The target was the CRISPR system Cms protein Csm2 from Methanobrevibacter.

Target sequence: MASYRNQNKDNGEMKKITDEIKNCNMLKDIGIKKFVDVDDGYAYVVAENSKNLKTNQLRKFFAAIRKIEQKNSWDEIESEFYLIKPRMAVSVGRKKMPKPFYKLIMTCMEKVDIGSEEEKMENLKVFIEFFESIVAYHKYLYGE

Starting nanobody (VHH), numbered sequentially along the chain: EVQLVESGGGLVQAGGSLRLSCVASGITVETSALAWYRQPPGNERDWVATIVPELTLYADSVKGRFTVSRDNAKNTLYLQMNSLEPEDTATYYCWDKKTNIWGQGTLVTVSS

Structure prediction before any mutation:
Amino acid sequence: MASYRNQNKDNGEMKKITDEIKNCNMLKDIGIKKFVDVDDGYAYVVAENSKNLKTNQLRKFFAAIRKIEQKNSWDEIESEFYLIKPRMAVSVGRKKMPKPFYKLIMTCMEKVDIGSEEEKMENLKVFIEFFESIVAYHKYLYGE
Amino acid sequence: EVQLVESGGGLVQAGGSLRLSCVASGITVETSALAWYRQPPGNERDWVATIVPELTLYADSVKGRFTVSRDNAKNTLYLQMNSLEPEDTATYYCWDKKTNIWGQGTLVTVSS
């Protein structure tokens, strides 16, 4: 049974995932299964611990991230990727995004811009699939 | 009572195709988080694919070859497997996240 029955412990699961990602060398090294597996992957746990984050907010940021995916090289991507950070910071300041979610995503993004261009693109693919999965599981859990 | 019943497994030559079915009762396939897993002989169960209402996700090893779909009128989940390889030999299970119920499995054997 997941340890999400106590509200005080929900921040612990987000922090644990954030710390595990922070300790990896780069995002692709963790592997896609760990991020997206519906049984016990990070995305499902993050969605469970983000009830206060509205699905429309998640979809807004995912739309921005998906536009980045359509580009073919890190040179084309880099400036758009970098601009995601201040956009999320504004949402935190307006109390529309919980701080644990913001910290998690910032930690992930630090692990994308590492390595060769090929490795950065692989990290980006994992990040995008992770975020997409969070959105999908969030809608499944809290949507109609 | 929730039940998931898989069918469609069998023996197929490498390069061939099979379609697996998972007939559900007690849950609504259209709105469920469902997954396909497989267990190769003598190995651990491995994730194949997940479907939620607006997204399908695949393991890298099957991406481009396998497709998950639903028939909501028949309350049935499908796994279309194309370009099969001997490494795809396994017992295939469907699984419902909410209830943690597994089907009985259907064996797929891919011969060279």

All structures and outcomes here came from computation, and no affinity was measured.

## Step 1: A33G/L57G

A33G/L57G appeared highly detrimental to predicted binding. In the starting design, A33 in CDR1 rested against target Y140, while L57 in CDR2 grazed target V36, S133 and Y137. The variant could not be placed reliably on the target. Glycine removes nonpolar surface and loosens the backbone, and either effect may have hurt. The starting design remained the incumbent.

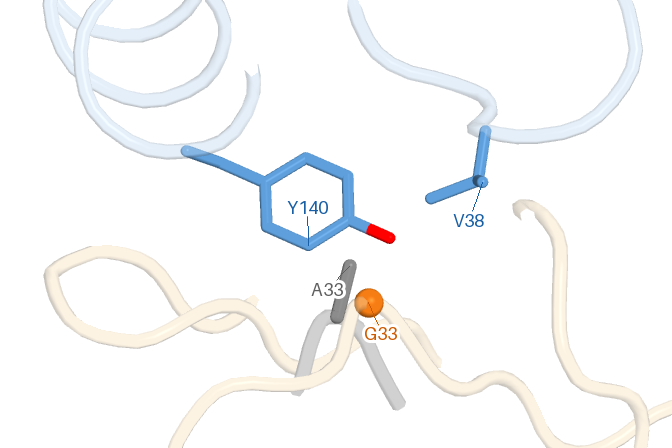
A33G near target V38 and Y140, with the old side chain in gray, the new one in orange and target residues in blue. Here and below, any dashes link polar atoms that lie close in one sampled model; the discussion ignores those that don't recur across predictions.

## Step 2: A59T

For A59T, the predicted call was essentially no effect on binding. Neither alanine nor threonine at this CDR2 position made lasting contact with the target, so the added methyl and hydroxyl groups apparently had little to act on. The change was not kept.

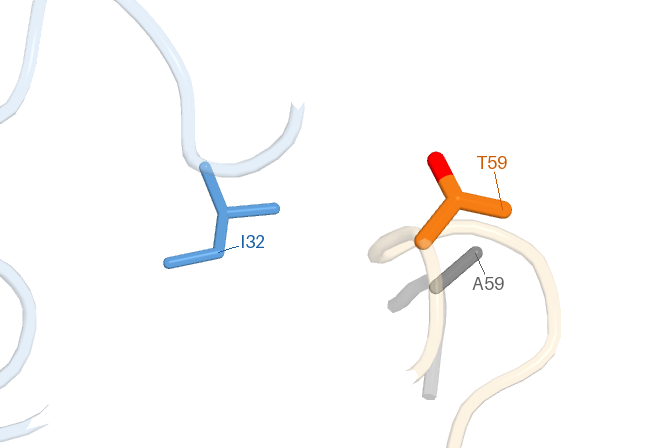
A59T with target I32.

## Step 3: A33W/T50L/K97Y

Model output for A33W/T50L/K97Y was severely impaired binding. In the incumbent, A33 met target Y140 and T50 in CDR2 met target V38. K97 in CDR3 hydrogen-bonded to the backbone of target V38 and D39 and lay against V38 and Y44. No dependable complex emerged for the variant. The bulkier side chains may have crowded this area, and tyrosine gave up the lysine's charged, flexible tip, but these effects could not be separated. The incumbent stood.

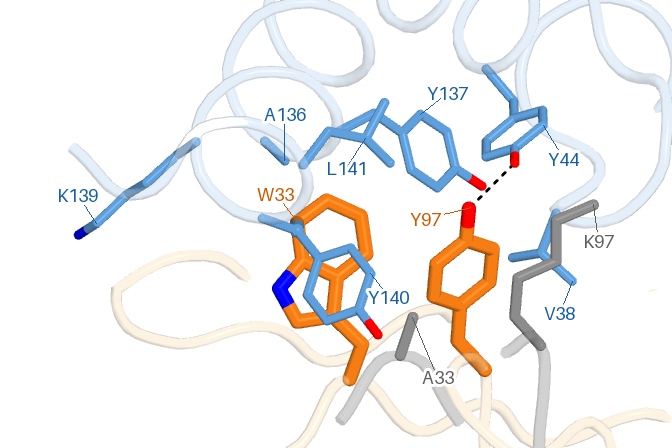
K97Y and A33W among target residues including V38, Y44, Y137 and Y140.

## Step 4: T31N

The predicted affinity of the T31N variant came out about even with the incumbent's. Both residues at this CDR1 position only brushed target Y140, suggesting a peripheral site where one small polar side chain served as well as another. T31 was retained.

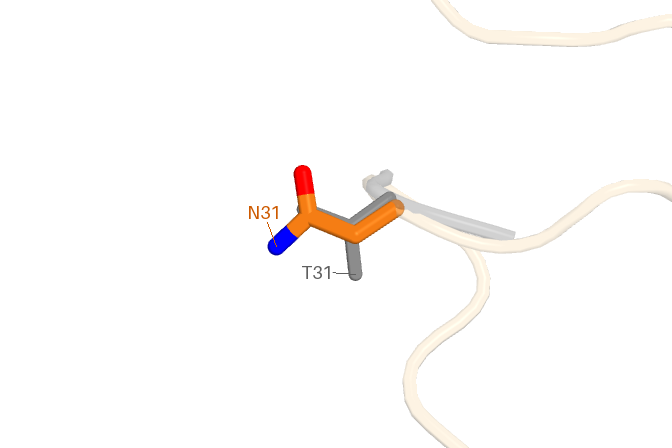
T31N, with no target residue near enough to be drawn.

## Step 5: P53L

The P53L form of the binder was predicted to grip the target more tightly. Proline at this CDR2 position had no consistent partner, whereas leucine reached target K139 and Y140. An aromatic ring and the hydrocarbon stem of a lysine both suit a nonpolar side chain, which probably explained the gain. Nearby, binder V52 picked up target Y140 and binder L55 picked up target S133, while binder E54 stopped packing against K139. This variant became the incumbent.

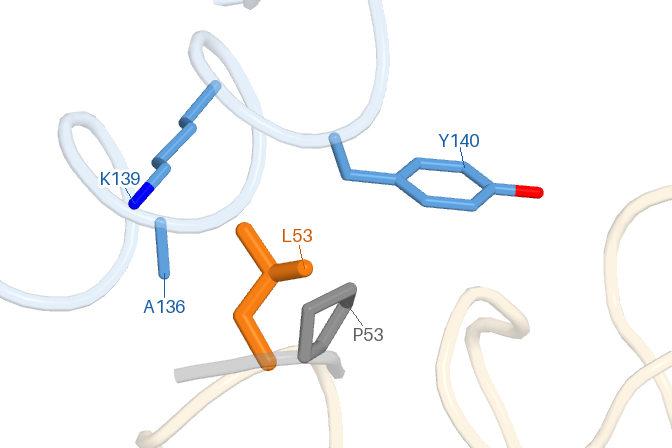
P53L beside target A136, K139 and Y140.

## Step 6: A33L/T56P/N100G

A33L/T56P/N100G appeared beneficial to binding in the prediction. Where A33 had reached only target Y140, L33 nestled among target V38, Y44, Y137 and Y140, a cluster well suited to leucine. Position 56 in CDR2 and position 100 in CDR3 had no regular contact before or after.

Elsewhere, binder V52 traded target Y140 for A136, binder L57 settled against target Y137, and binder L55 lost target S133. Binder K97 formed a salt bridge with target D39. L33 was the most visible explanation, but it was not tested alone, and the proline and glycine could have altered their loops. All three changes were carried forward.

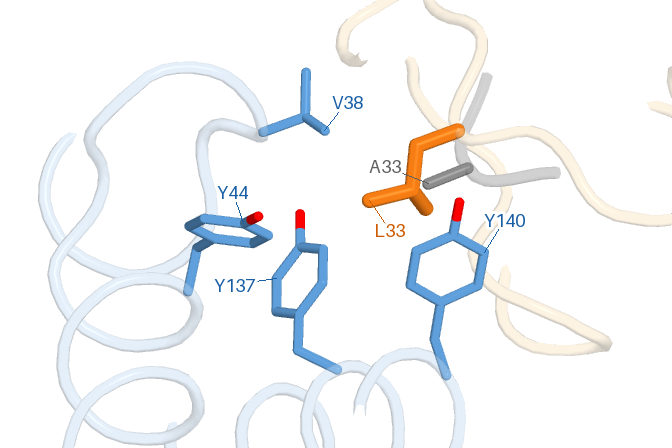
A33L among target V38, Y44, Y137 and Y140.

## Step 7: L33K/L55K

The predicted call on L33K/L55K was sharply reduced binding. L33 had occupied the tyrosine-rich cluster, and L55 in CDR2 had lain against target E132 and A136. With the lysines, the model found no trustworthy binding arrangement. Burying a charge at position 33 would plausibly be costly, and any attraction between binder K55 and target E132 did not rescue the pair. Both leucines stayed.

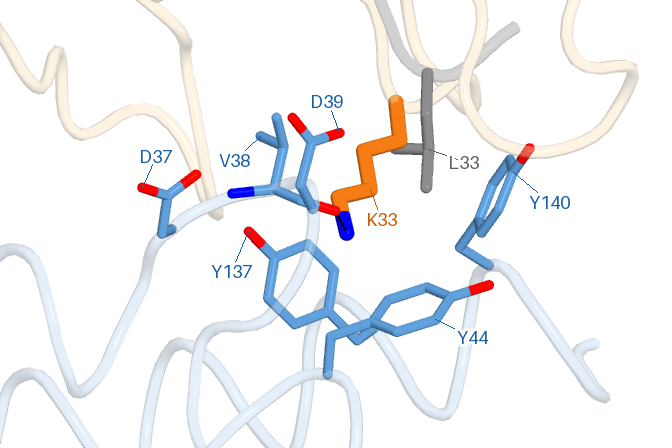
L33K with target residues including V38, D39, Y44, Y137 and Y140.

## Step 8: Y58H

For Y58H, the model returned largely unaltered binding. Tyrosine and histidine at this CDR2 position each made only glancing contact with target I32, so the choice of ring seemed to matter little. The incumbent kept Y58.

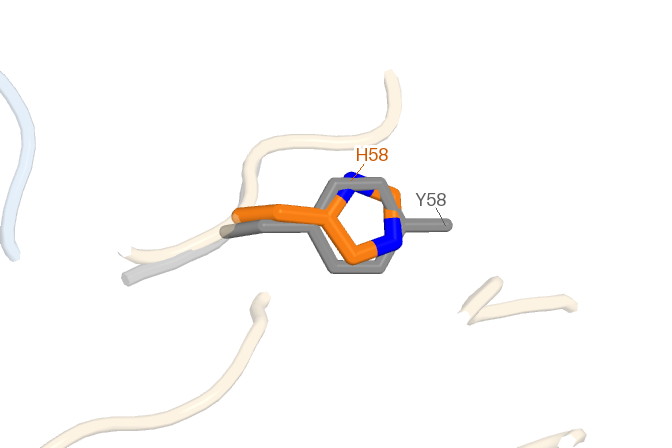
Y58H, with no target residue within drawing range.

## Step 9: S32D/A35V

Set against the incumbent, S32D/A35V came out far behind in predicted affinity. Both positions lie in CDR1. Residue 32 skimmed target Y140 before and after, while V35 pressed against target V38, which alanine had only grazed. However, binder L33 lost target Y44, binder T50 lost V38, and binder L57 lost target Y137. The larger valine may have displaced its neighbours, though the new negative charge could also have contributed. Neither change was kept.

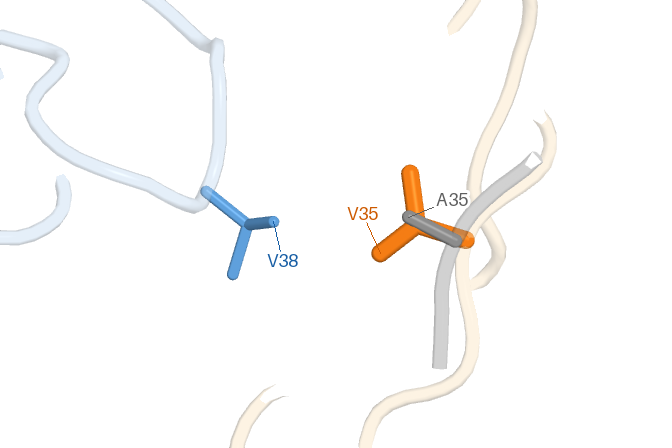
A35V next to target V38.

## Step 10: L55I

The L55I form was expected to hold the target less tightly. Isoleucine kept the contact with target A136 but lost E132, and binder L57 came away from target V36. Because the two side chains are isomers, shape was the likely cause: branching closer to the backbone may have fitted this helical surface less well. L55 was retained.

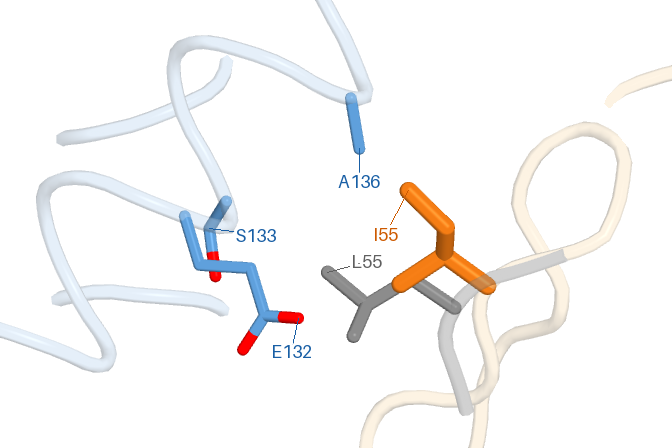
L55I facing target E132, S133 and A136.

## Step 11: E54S/A59T

E54S/A59T appeared to benefit predicted binding. E54 in CDR2 had formed salt bridges with target R59 and K139 in the starting design, but it had no stable partner in the incumbent, and serine found none either. T59 lightly touched target K33, where alanine had made no lasting contact.

These contacts did little to explain the gain. A59T alone had been neutral in step 2, which hinted at a benefit from removing an unpaired charge at 54, but that test used a different background. Both changes entered the incumbent.

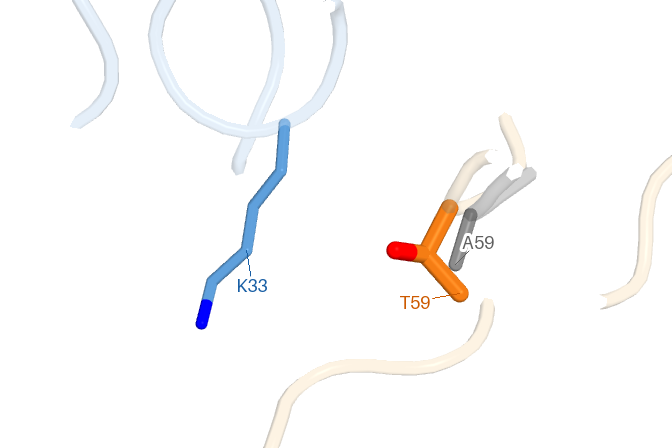
A59T near target K33.

## Step 12: L33V/T50S/L57F

For L33V/T50S/L57F, the prediction was much weaker binding. The shorter V33 kept target V38, Y137 and Y140 but no longer reached Y44. S50, lacking threonine's methyl group, barely met V38. F57 kept target V36 and S133 but exchanged Y137 for E129 and E132.

Binder Y37 gained contact with V38, and binder K97 gained a hydrogen bond to its backbone. However, K97 lost its salt bridge with target D39, and binder L55 lost target A136. Thinner packing around the target's tyrosines and a poorly accommodated ring were both plausible causes. The incumbent was unchanged.

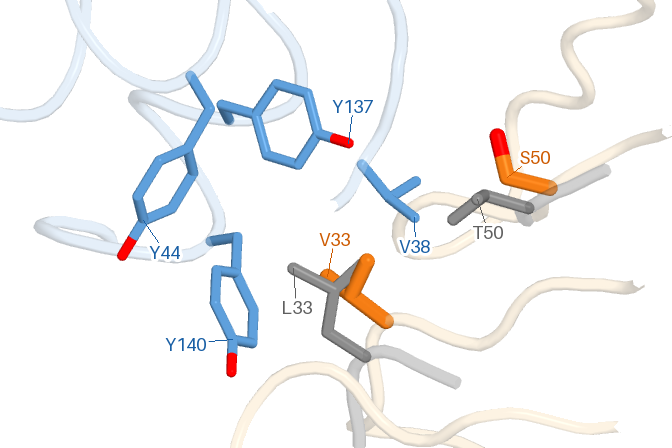
L33V and T50S with target V38, Y44, Y137 and Y140.

## Step 13: S32N/T50S/L55I

The model reported heavily impaired binding for S32N/T50S/L55I. N32, like serine, stayed at the fringe of target Y140. S50 again gave up close packing with target V38, only grazing it and Y137. I55 retained both target E132 and A136 this time, yet binder L57 lost target V36 as in step 10, making that the more consistent feature of the isoleucine variants. The missing methyl at 50 may have deepened the loss, though N32 could not be excluded. Nothing was carried forward.

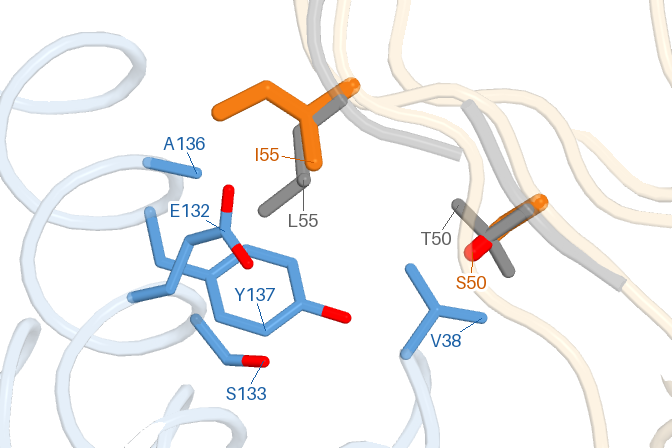
L55I and T50S with target V38, E132, S133, A136 and Y137.

## Step 14: V52L/L55V/L57W

The computed affinity of V52L/L55V/L57W fell well short of the incumbent's. In CDR2, L52 added target Y140 to its contacts with A136 and Y137, and W57 added A136 to target V36, S133 and Y137. The smaller V55 kept target E132 but lost A136.

Meanwhile, binder L53 lost Y140 and framework residue D60 lost target I32. Binder K97 again exchanged its salt bridge with target D39 for a hydrogen bond to the backbone of target V38. The enlarged side chains seemed to gain contacts at the expense of the overall fit. The incumbent stood.

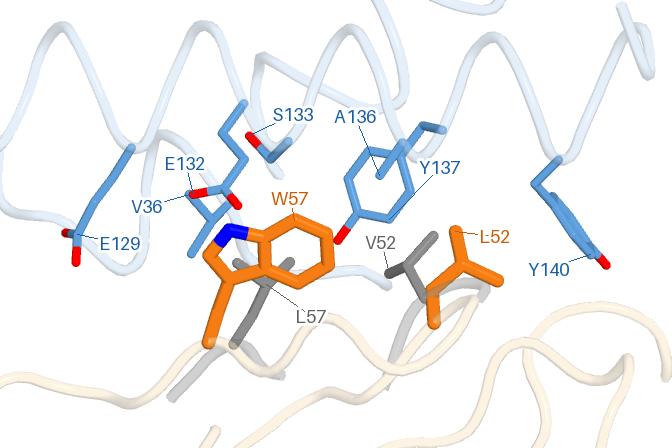
L57W and V52L among target residues including V36, S133, A136, Y137 and Y140.

## Step 15: L33K/L53I/L55S

The L33K/L53I/L55S form was predicted to grip the target far less tightly. It replaced the leucines facing the target's tyrosine cluster, its K139 and Y140, and its E132 and A136, respectively, and no credible complex resulted. As in step 7, a charge at 33 coincided with the loss of leucine at 55, so their effects remained entangled, and that of I53 was unknown. The changes were discarded.

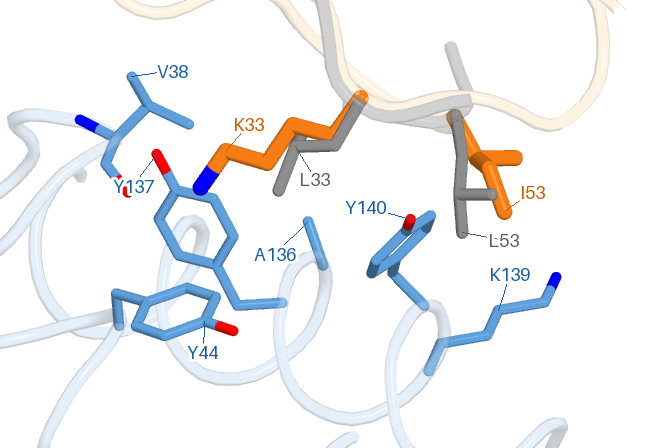
L33K and L53I, with the variant overlaid on the earlier design's pose, near target V38, Y44, Y137, K139 and Y140.

## The resulting design

The best design was the incumbent from step 11, carrying A33L/P53L/E54S/T56P/A59T/N100G. Its interface was modelled with confidence, and its predicted binding was far better than the starting design's.

Final sequence: EVQLVESGGGLVQAGGSLRLSCVASGITVETSLLAWYRQPPGNERDWVATIVLSLPLYTDSVKGRFTVSRDNAKNTLYLQMNSLEPEDTATYYCWDKKTGIWGQGTLVTVSS

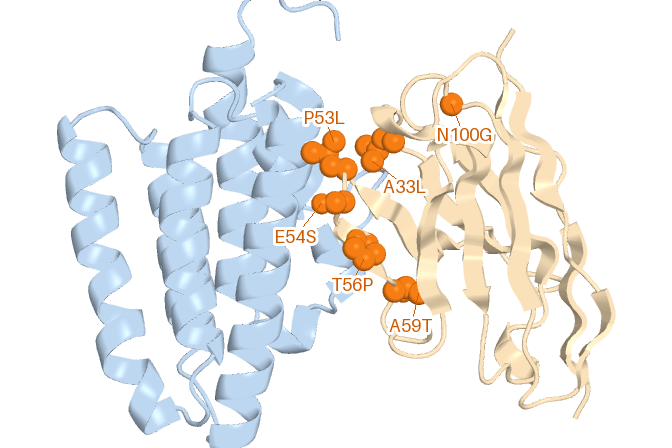
The whole final complex, with the target in pale blue, the binder in pale orange and side chains that differ from the start as orange spheres.

## What the predictions favored

The predictions favored medium-sized nonpolar side chains across most of this site. Binder L33 filled the space among target V38, Y44, Y137 and Y140, and L53 covered target K139 and Y140. Binder V52, L55 and L57 lined the target helix carrying E132, S133, A136 and Y137, while T50 met target V38. Only the leucines at 53 and 55 were supported by single changes.

Charged residues fitted where they had partners: binder D46 with target K33, K63 with target E129, and K97 with target D39. Binder W47 lay against target K33, V36 and D37, W95 against target V38 and D39, and D60 against target I32. Of these binder residues only K97 was varied, so their roles were inferred mainly from the structure. Binder positions 31, 58 and 59 tolerated the substitutions tried.

The predictions argued against isoleucine at 55. With less certainty about individual blame, they also disfavored lysine, tryptophan, valine or glycine at 33, valine at 35, serine or leucine at 50, and glycine or aromatic rings at 57. Added contacts did not pay when neighbouring residues lost theirs, so the favored approach was to fill open nonpolar space while preserving the packing around target V38, Y137 and Y140.